# Mutating a minibinder against a nitroreductase

The target is a nitroreductase from the Terrabacteria group.

Target sequence: MKPQHADADFGYLTTTGRRSGKPHTVEIWFAVGGDAIYLLSGGGGASDWCRNLEADPVATFRIARTDYPVTGRRITARKEQALARRLVFDKYDPGYGGDLTEWRDTSAPYALDVTL

Starting binder sequence: SSGSPPERARQVYEQAKEDSAKGGWYAVDKAAVETLAEIAKEASPEDRKEVLVYLRTFGAQAGIDLSKILEELR

The predicted pose of the binder on its target:
């Protein structure tokens, strides 16, 4: 991944709609950790993008003008969950102007593994 | 009631941030998005730009699909 893309404010996750079969894109907060992109889901996996990834984990994540092919997964390993929460929180908490601690601690962490 | 659409939107945004920090944040933020969308519909095109900044922040934080809301504002 391009190093400067880690600092972008938004990414655009395109999943395959589980009912329609059509592409579905959401603007979303993210953080980069190595070759993975980390997301936090506040719906505990109930959000449409989470359900779409469960049905078809193949997706695209756009940062700036670059589309990254990715495979999405819910994070189950404790160490990776902690990393995802820390990286997303550290990126957005300074600019938010509120307290994101509850969001960090109760959101479901997801990873997008970048494939080449 | 009192204030321009951007001023009312800021008040909603700041109150929602305070409330969501106490727990139940997804429901609080989702309700705030709906209120901000209504304010955006009432706003002039110029005022709407600022309202949309607040709305997109919660949308991106929660990963809420804003496509229907944004379509209604076109």
């Amino acid at each position: 991944m391009k190093p400067q893309h880690a600092d972008a404010d938004f990414g655009y996750l395109t999943t395959t709609g589980r009912r329609s079969g059509k592409p579905h894109t959401v603007e979303i907060w993210f953080a980069v950790g190595g070759d993975a992109i980390y997301l936090l889901s506040g719906g505990g996996g109930a959000s449409d993008w989470c359900r779409n990834l469960e049905a078809d984990p193949v997706a695209t994540f756009r940062i700036a003008r670059t589309d990254y092919p990715v495979t999405g997964r819910r994070i189950t390993a404790r160490k990776e969950q902690a990393l995802a929460r820390r990286l997303v929180f550290d990126k957005y908490d300074p600019g938010y102007g509120g307290d994101l601690t509850e969001w960090r601690d109760t959101s479901a962490p997801y990873a997008l593994d970048v494939t080449l | 009631s009192s204030g321009s659409p951007p001023e009312r939107a800021r008040q909603v945004y700041e109150q929602a941030k305070e409330d969501s920090a106490k727990g139940g944040w997804y429901a609080v933020d989702k309700a705030a998005v709906e209120t901000l969308a209504e304010i955006a519909k009432e706003a002039s095109p110029e005022d709407r730009k600022e309202v949309l900044v607040y709305l997109r922040t919660f949308g991106a934080q929660a990963g809420i699909d804003l496509s229907k809301i944004l379509e209604e504002l076109r």

Every structure and outcome here is a computed prediction, with nothing measured in a laboratory.

## Round 1: A27E

A27E, in the binder's second helix, gives a large predicted loss against the starting design. The alanine has no consistent contact with the target, yet with glutamate the binder can no longer be placed with confidence. A longer, charged side chain may disturb the binder's own packing, but the contacts do not explain the result. The starting design remains the current lead.

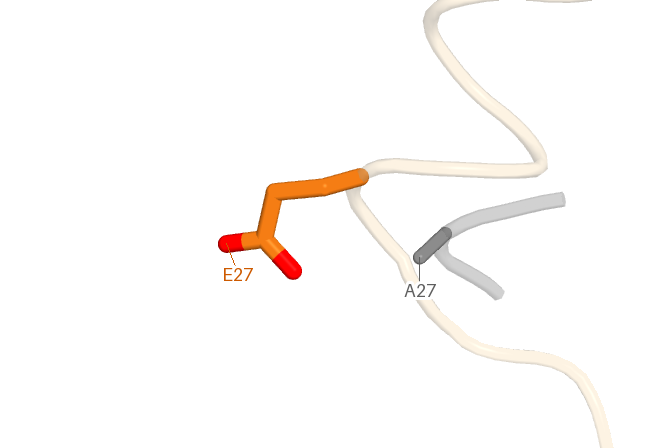
A27E overlaid on the earlier pose, with the old side chain gray and the new one orange; target residues, blue in close-ups, are too distant to appear. Here and below, any dashes link polar atoms that lie close in one sampled model; the discussion ignores those that don't recur across predictions.

## Round 2: A60L

A60L, in the third helix, is predicted to be very harmful. The alanine nestles among target F10, E27, I28 and W29, and its backbone hydrogen-bonds to that of W29. With leucine, no reliable pose emerges. A bond between backbones requires the chains to approach closely, which probably leaves little room for a larger side chain. The alanine stays.

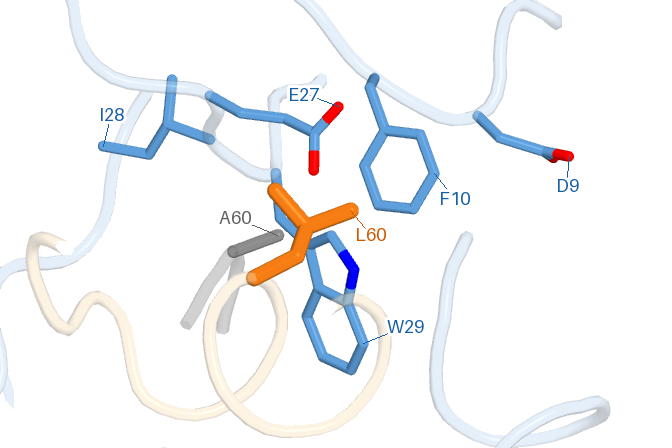
A60L overlaid on the earlier pose, beside target F10, E27, I28 and W29.

## Round 3: Y13F and W25H

Together, Y13F and W25H give a predicted gain. In the first helix, binder Y13 only grazes target Y96, and F13 has no lasting contact. In the second, binder W25 rests against target G42 and W103, while the smaller H25 keeps only W103. Elsewhere, binder Q61 now lies against target Y96 and hydrogen-bonds to it.

The benefit may come from a small adjustment that seats Q61 better, although neither mutation can be credited alone. Both are carried forward in the current lead.

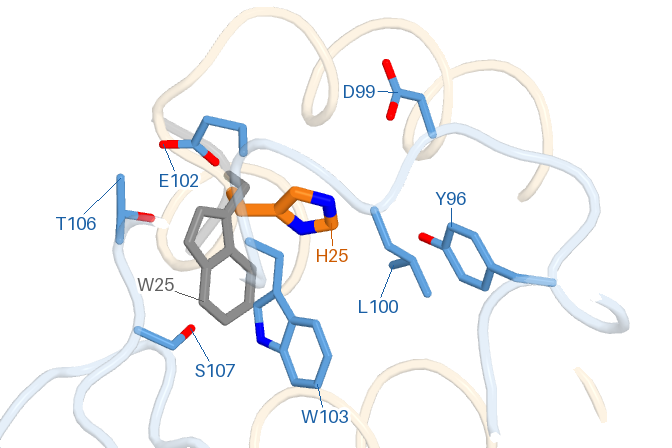
W25H, with target residues including Y96, E102, W103 and T106.

## Round 4: S20A and T57I

The variant with S20A and T57I is predicted to bind much worse than the current lead. In the first helix, alanine gives up the serine's faint contacts with target Y96 and E102. In the third, isoleucine presses against target W29 and Y96, which threonine only brushes. Added hydrophobic contact with aromatic rings is often useful, so the contacts offer no clear explanation. Neither mutation is kept.

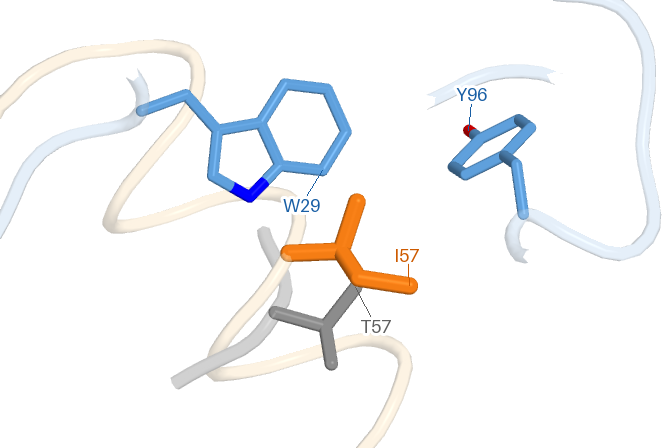
T57I beside target W29 and Y96.

## Round 5: D29L

D29L, in the second helix, brings a large predicted gain. Neither aspartate nor leucine is in regular contact with the target. However, binder H25, about one turn away, gains contact with target G42 and a hydrogen bond to target T106.

The effect therefore appears indirect. Leucine favors helices more than aspartate does and is easier to bury, so it may steady the helix that presents H25. D29L joins Y13F and W25H in the current lead.

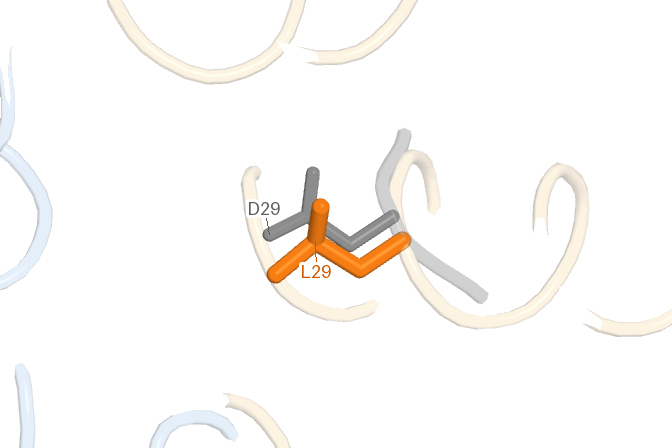
D29L, with no target residue near enough to be shown.

## Round 6: Q61L

Q61L, in the third helix, is predicted to be harmful. Glutamine sits among target W29, Y96 and W103 and hydrogen-bonds to Y96. Leucine keeps these neighbors and adds target L100, but cannot make that bond. Binder T57 gains contact with target Y96, while binder K17 loses its hydrogen bond to the backbone of target G97. Despite its aromatic lining, this site seems to favor a polar tip, and Q61 is retained.

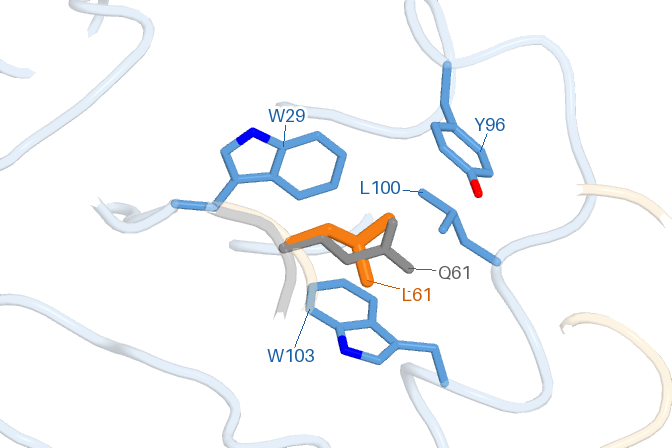
Q61L among target W29, Y96, L100 and W103.

## Round 7: H25W and Q61M

Combining H25W with Q61M leads to a predicted loss. Tryptophan preserves the histidine's contacts with target G42, E102 and W103 and its hydrogen bond to T106, and also reaches S41 and S107. Methionine adds target L100 and bonds through its own backbone to target W103, but gives up the hydrogen bond to target Y96. Binder K17 again loses its bond to target G97.

The resemblance to Q61L suggests a cost at position 61, though the pair cannot be separated. The broader footprint is not adopted.

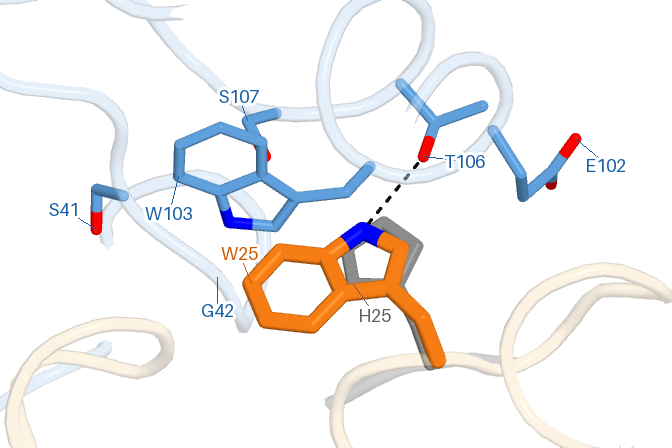
H25W with target S41, G42, E102, W103, T106 and S107.

## Round 8: K17W and Y26N

K17W with Y26N produces a large predicted loss. In the first helix, binder K17 lies along target Y96 and hydrogen-bonds to the backbone of Y96 and G97; tryptophan instead meets target G42 and W103. In the second helix, binder Y26 covers target G42 and G43, whereas asparagine contacts target A46 and bonds to its backbone.

Binder H25 loses target G42, E102 and W103, suggesting that W17 displaces it. Binder F13 now touches target Y96, and binder K30 forms a salt bridge with target D48, but these apparently do not compensate. The current lead is unchanged.

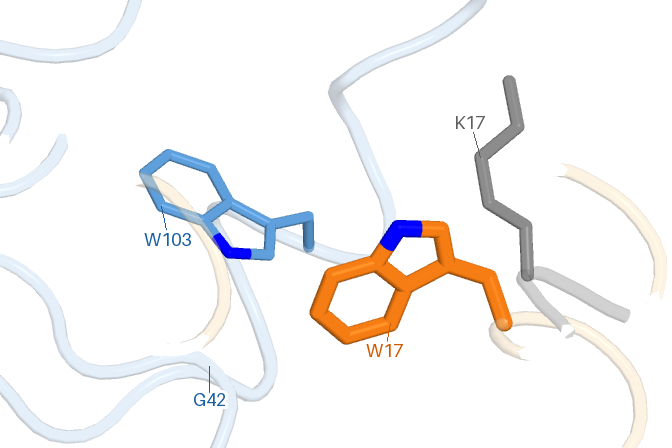
K17W near target G42 and W103, with the old binder overlaid on the new pose.

## Round 9: A21K and A60N

With A21K and A60N, the design is predicted to bind far worse. Binder A21, in the first helix, sits against target D99. Lysine only skims D99 and nearby E102, despite their complementary charge. Binder N60 keeps the backbone bond to target W29 but loses target I28.

Binder Y26 gains target S47, while binder H25 loses target G42, E102 and the bond to T106. Enlarging either alanine could alter how the binder sits, and both mutations are dropped.

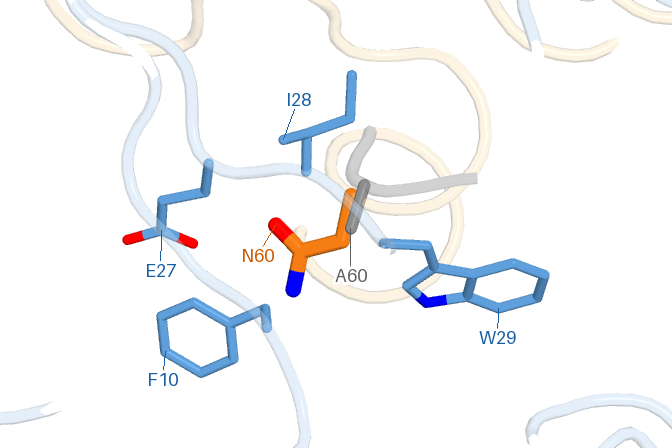
A60N beside target F10, E27, I28 and W29.

## Round 10: G23R

G23R, in the loop before the second helix, is a predicted loss. Glycine and arginine both make only marginal contact with target E102, and no salt bridge appears. The contacts leave the result unexplained, though the loop may need glycine's backbone freedom. G23 stays.

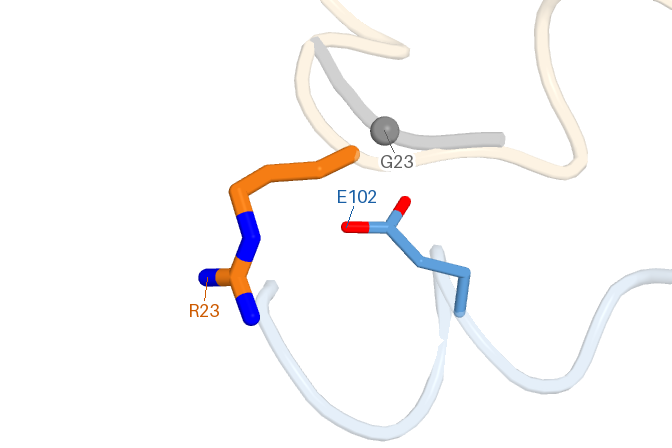
G23R near target E102.

## Round 11: H25F

The H25F variant is predicted to bind worse. Phenylalanine maintains contact with target G42, E102 and W103, but its ring has no polar atom to bond with target T106. Binder R56 also loses contact with target F10. The missing hydrogen bond is a plausible cause, and the current lead keeps histidine.

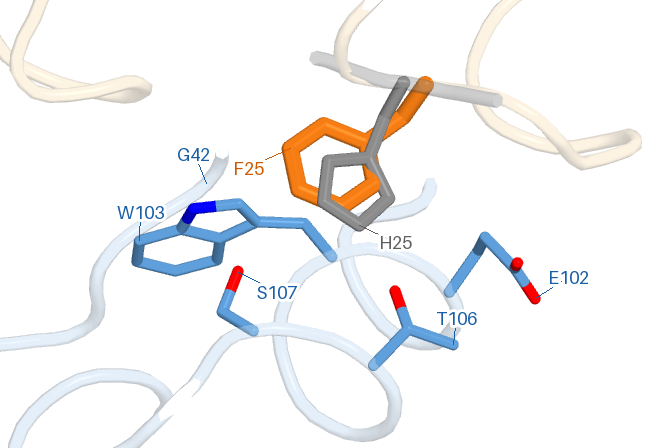
H25F with target G42, E102, W103, T106 and S107.

## Round 12: H25T and Y26K

H25T and Y26K together are predicted to be very harmful. They remove the neighboring rings that cover target G42, G43, E102 and W103, and the binder's placement becomes uncertain. Glycines leave the target backbone exposed, a surface that flat rings probably cover better than a short threonine or flexible lysine. The share of each mutation is unknown, and neither is kept.

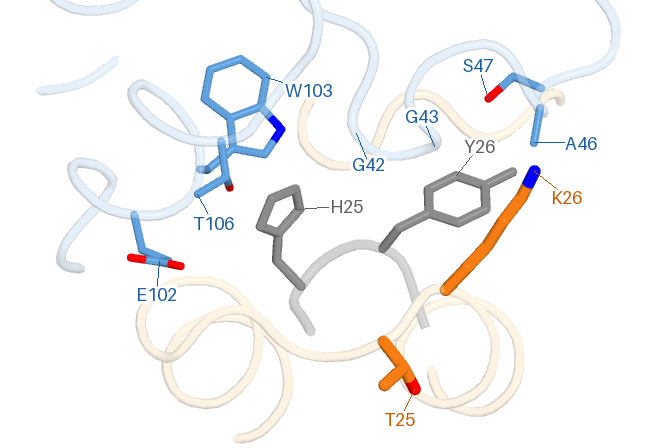
H25T and Y26K overlaid on the earlier pose, with target residues including G42, G43, E102, W103 and T106.

## Round 13: H25I

A large predicted loss follows from H25I. Isoleucine still touches target E102 and W103 but loses both G42 and the bond to T106. Phenylalanine, which keeps G42, costs less, so ring shape seems to matter alongside hydrogen bonding. Isoleucine's branching near the backbone may also fit poorly here. H25 remains.

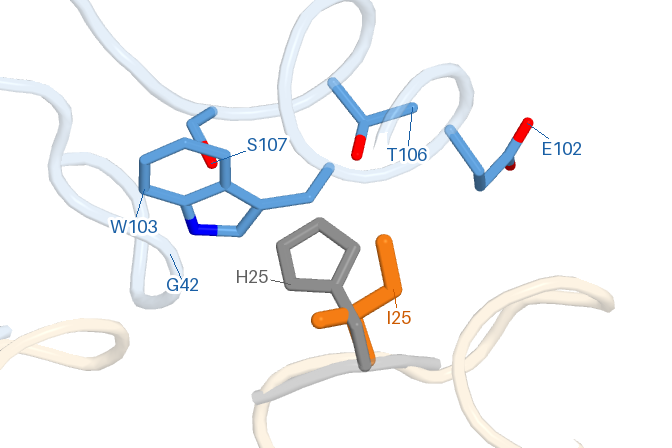
H25I with target G42, E102, W103, T106 and S107.

## Round 14: Q61F and G63L

Pairing Q61F with G63L is predicted to make binding much worse. In the current lead, Q61 bonds to target Y96, and G63, in the loop after the third helix, lightly touches target V26, E27, I28 and W49. The variant has no dependable pose. Crowding at either position or loss of the polar bond could be responsible, and the pair is set aside.

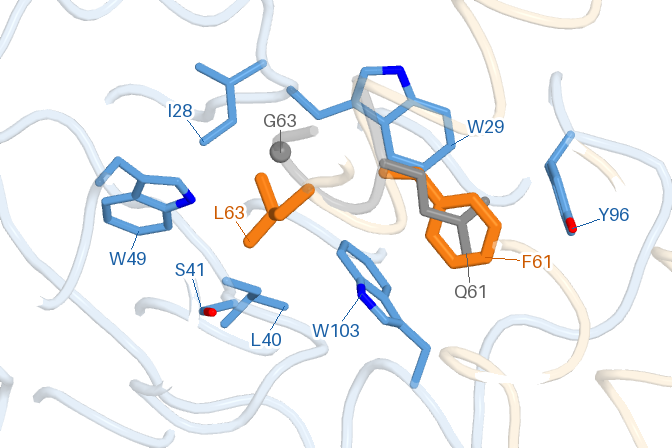
Q61F and G63L, with target residues including I28, W29, W49, Y96 and W103.

## Round 15: K17W and Y26L

K17W and Y26L give a large predicted loss. The pose shifts, and binder W17 again trades the lysine's bonds to the backbone of target Y96 and G97 for contact with G42 and W103. Binder L26 keeps target G43 but exchanges G42 for A46. Binder F13 gains target Y96 and binder A21 gains target E102, while binder H25 loses target G42, E102 and W103.

The echo of round 8 points toward W17 competing with H25, although both variants also lack Y26. The current lead stands.

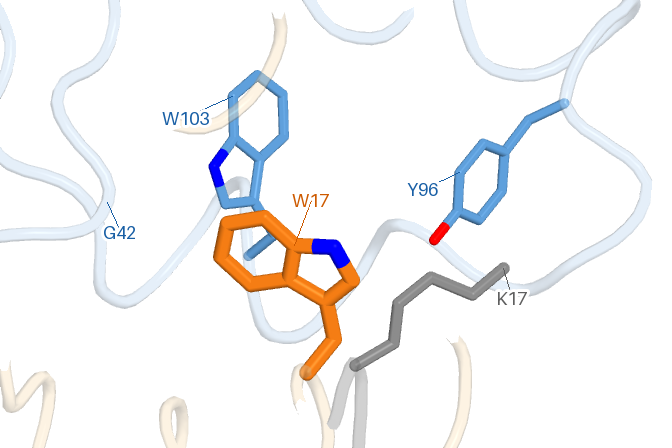
K17W near target G42, Y96 and W103, with the old binder overlaid on the new pose.

## Round 16: Q61N

Q61N is predicted to be very harmful. Asparagine has the same amide as glutamine on a chain one carbon shorter. It keeps target W29 but loses W103 and all contact with Y96, including the hydrogen bond. Binder H25 also loses target G42, E102 and its bond to T106. Since leucine retains the aromatic contacts and costs less, filling this site appears to matter as well as polarity. Glutamine is kept.

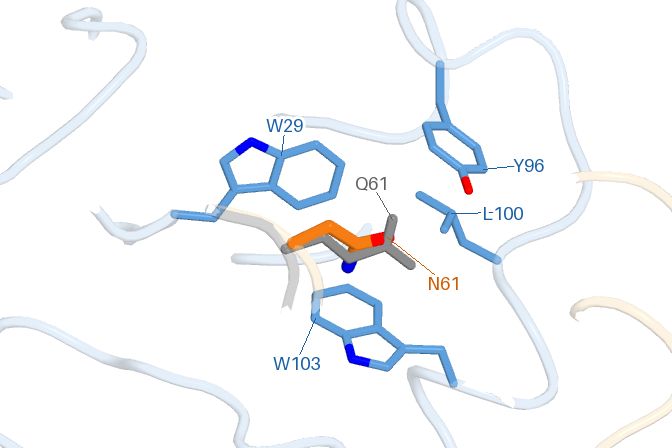
Q61N with target W29, Y96, L100 and W103.

## Round 17: Y26W and R56E

The design carrying Y26W and R56E is predicted to bind far worse. Binder R56, in the third helix, leans on target F10 and forms a salt bridge with target E27, so glutamate would bring like charges together. Tryptophan may also be too bulky for the tyrosine's place over target G42 and G43. With no trustworthy pose for the variant, both explanations are tentative. Neither mutation is carried forward.

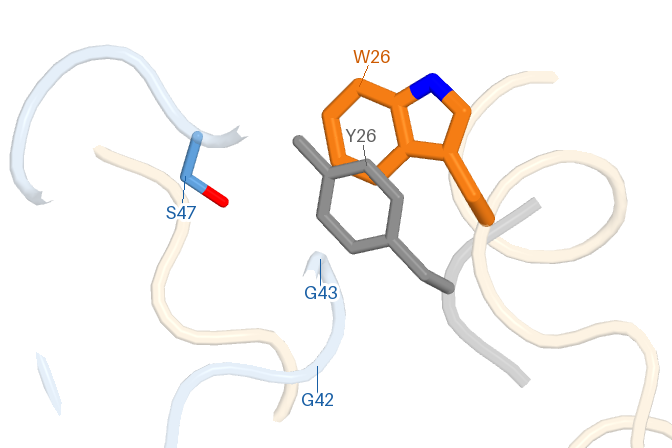
Y26W overlaid on the earlier pose, beside target G42, G43 and S47.

## Round 18: G63M and D65Y

G63M and D65Y, both in the loop after the third helix, cause a large predicted loss. Binder G63 skirts the target strand from V26 to I28, while binder D65 contacts target H24 and V26 and hydrogen-bonds to H24. The variant cannot be positioned reliably, perhaps because larger side chains hold the loop away from this strand. The current lead is retained.

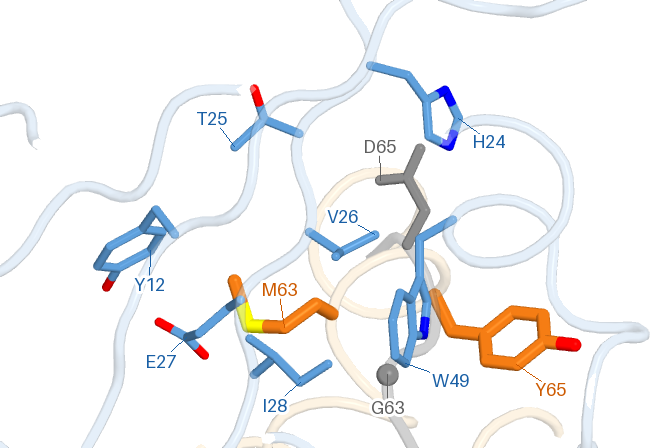
G63M and D65Y overlaid on the earlier pose, with target residues including H24, V26, E27, I28 and W49.

## The design with Y13F, W25H and D29L

The best design overall comes from round 5 and is predicted to bind much better than the start, with a confidently modelled interface.

Final binder sequence: SSGSPPERARQVFEQAKEDSAKGGHYAVLKAAVETLAEIAKEASPEDRKEVLVYLRTFGAQAGIDLSKILEELR

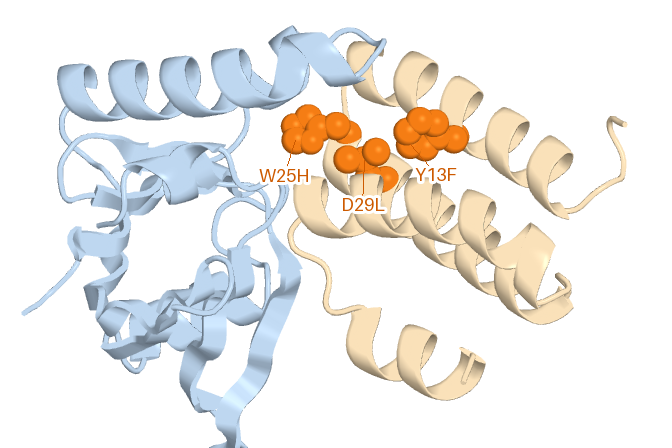
The whole final complex, with the target pale blue, the binder pale orange and the side chains changed by Y13F, W25H and D29L as orange spheres.

## What this target wants from a binder

The predictions favor a small residue at binder position 60, where alanine allows backbone bonding to target W29. At position 61 they favor glutamine, which spans target W29, Y96 and W103 and bonds to Y96. Position 25 suits a ring that can hydrogen-bond, such as histidine, against target G42, E102, W103 and T106. Away from the contacts, leucine is strongly favored over aspartate at binder position 29.

Around these, the modelled interface uses binder K17 at the backbone of target Y96 and G97, A21 against target D99, the Y26 ring over target G42 and G43, positive R56 opposite target E27, and polar D65 beside target H24. These preferences are less certain because each position is mutated only in pairs.

The predictions disfavor leucine at binder position 60, glutamate at 27, arginine at 23, and nonpolar or shortened replacements for Q61. Paired mutations also caution against bulk at 17 and 63 and charge reversal at 56. Overall, they favor preserving close fit and well-placed hydrogen bonds over simply adding hydrophobic contact.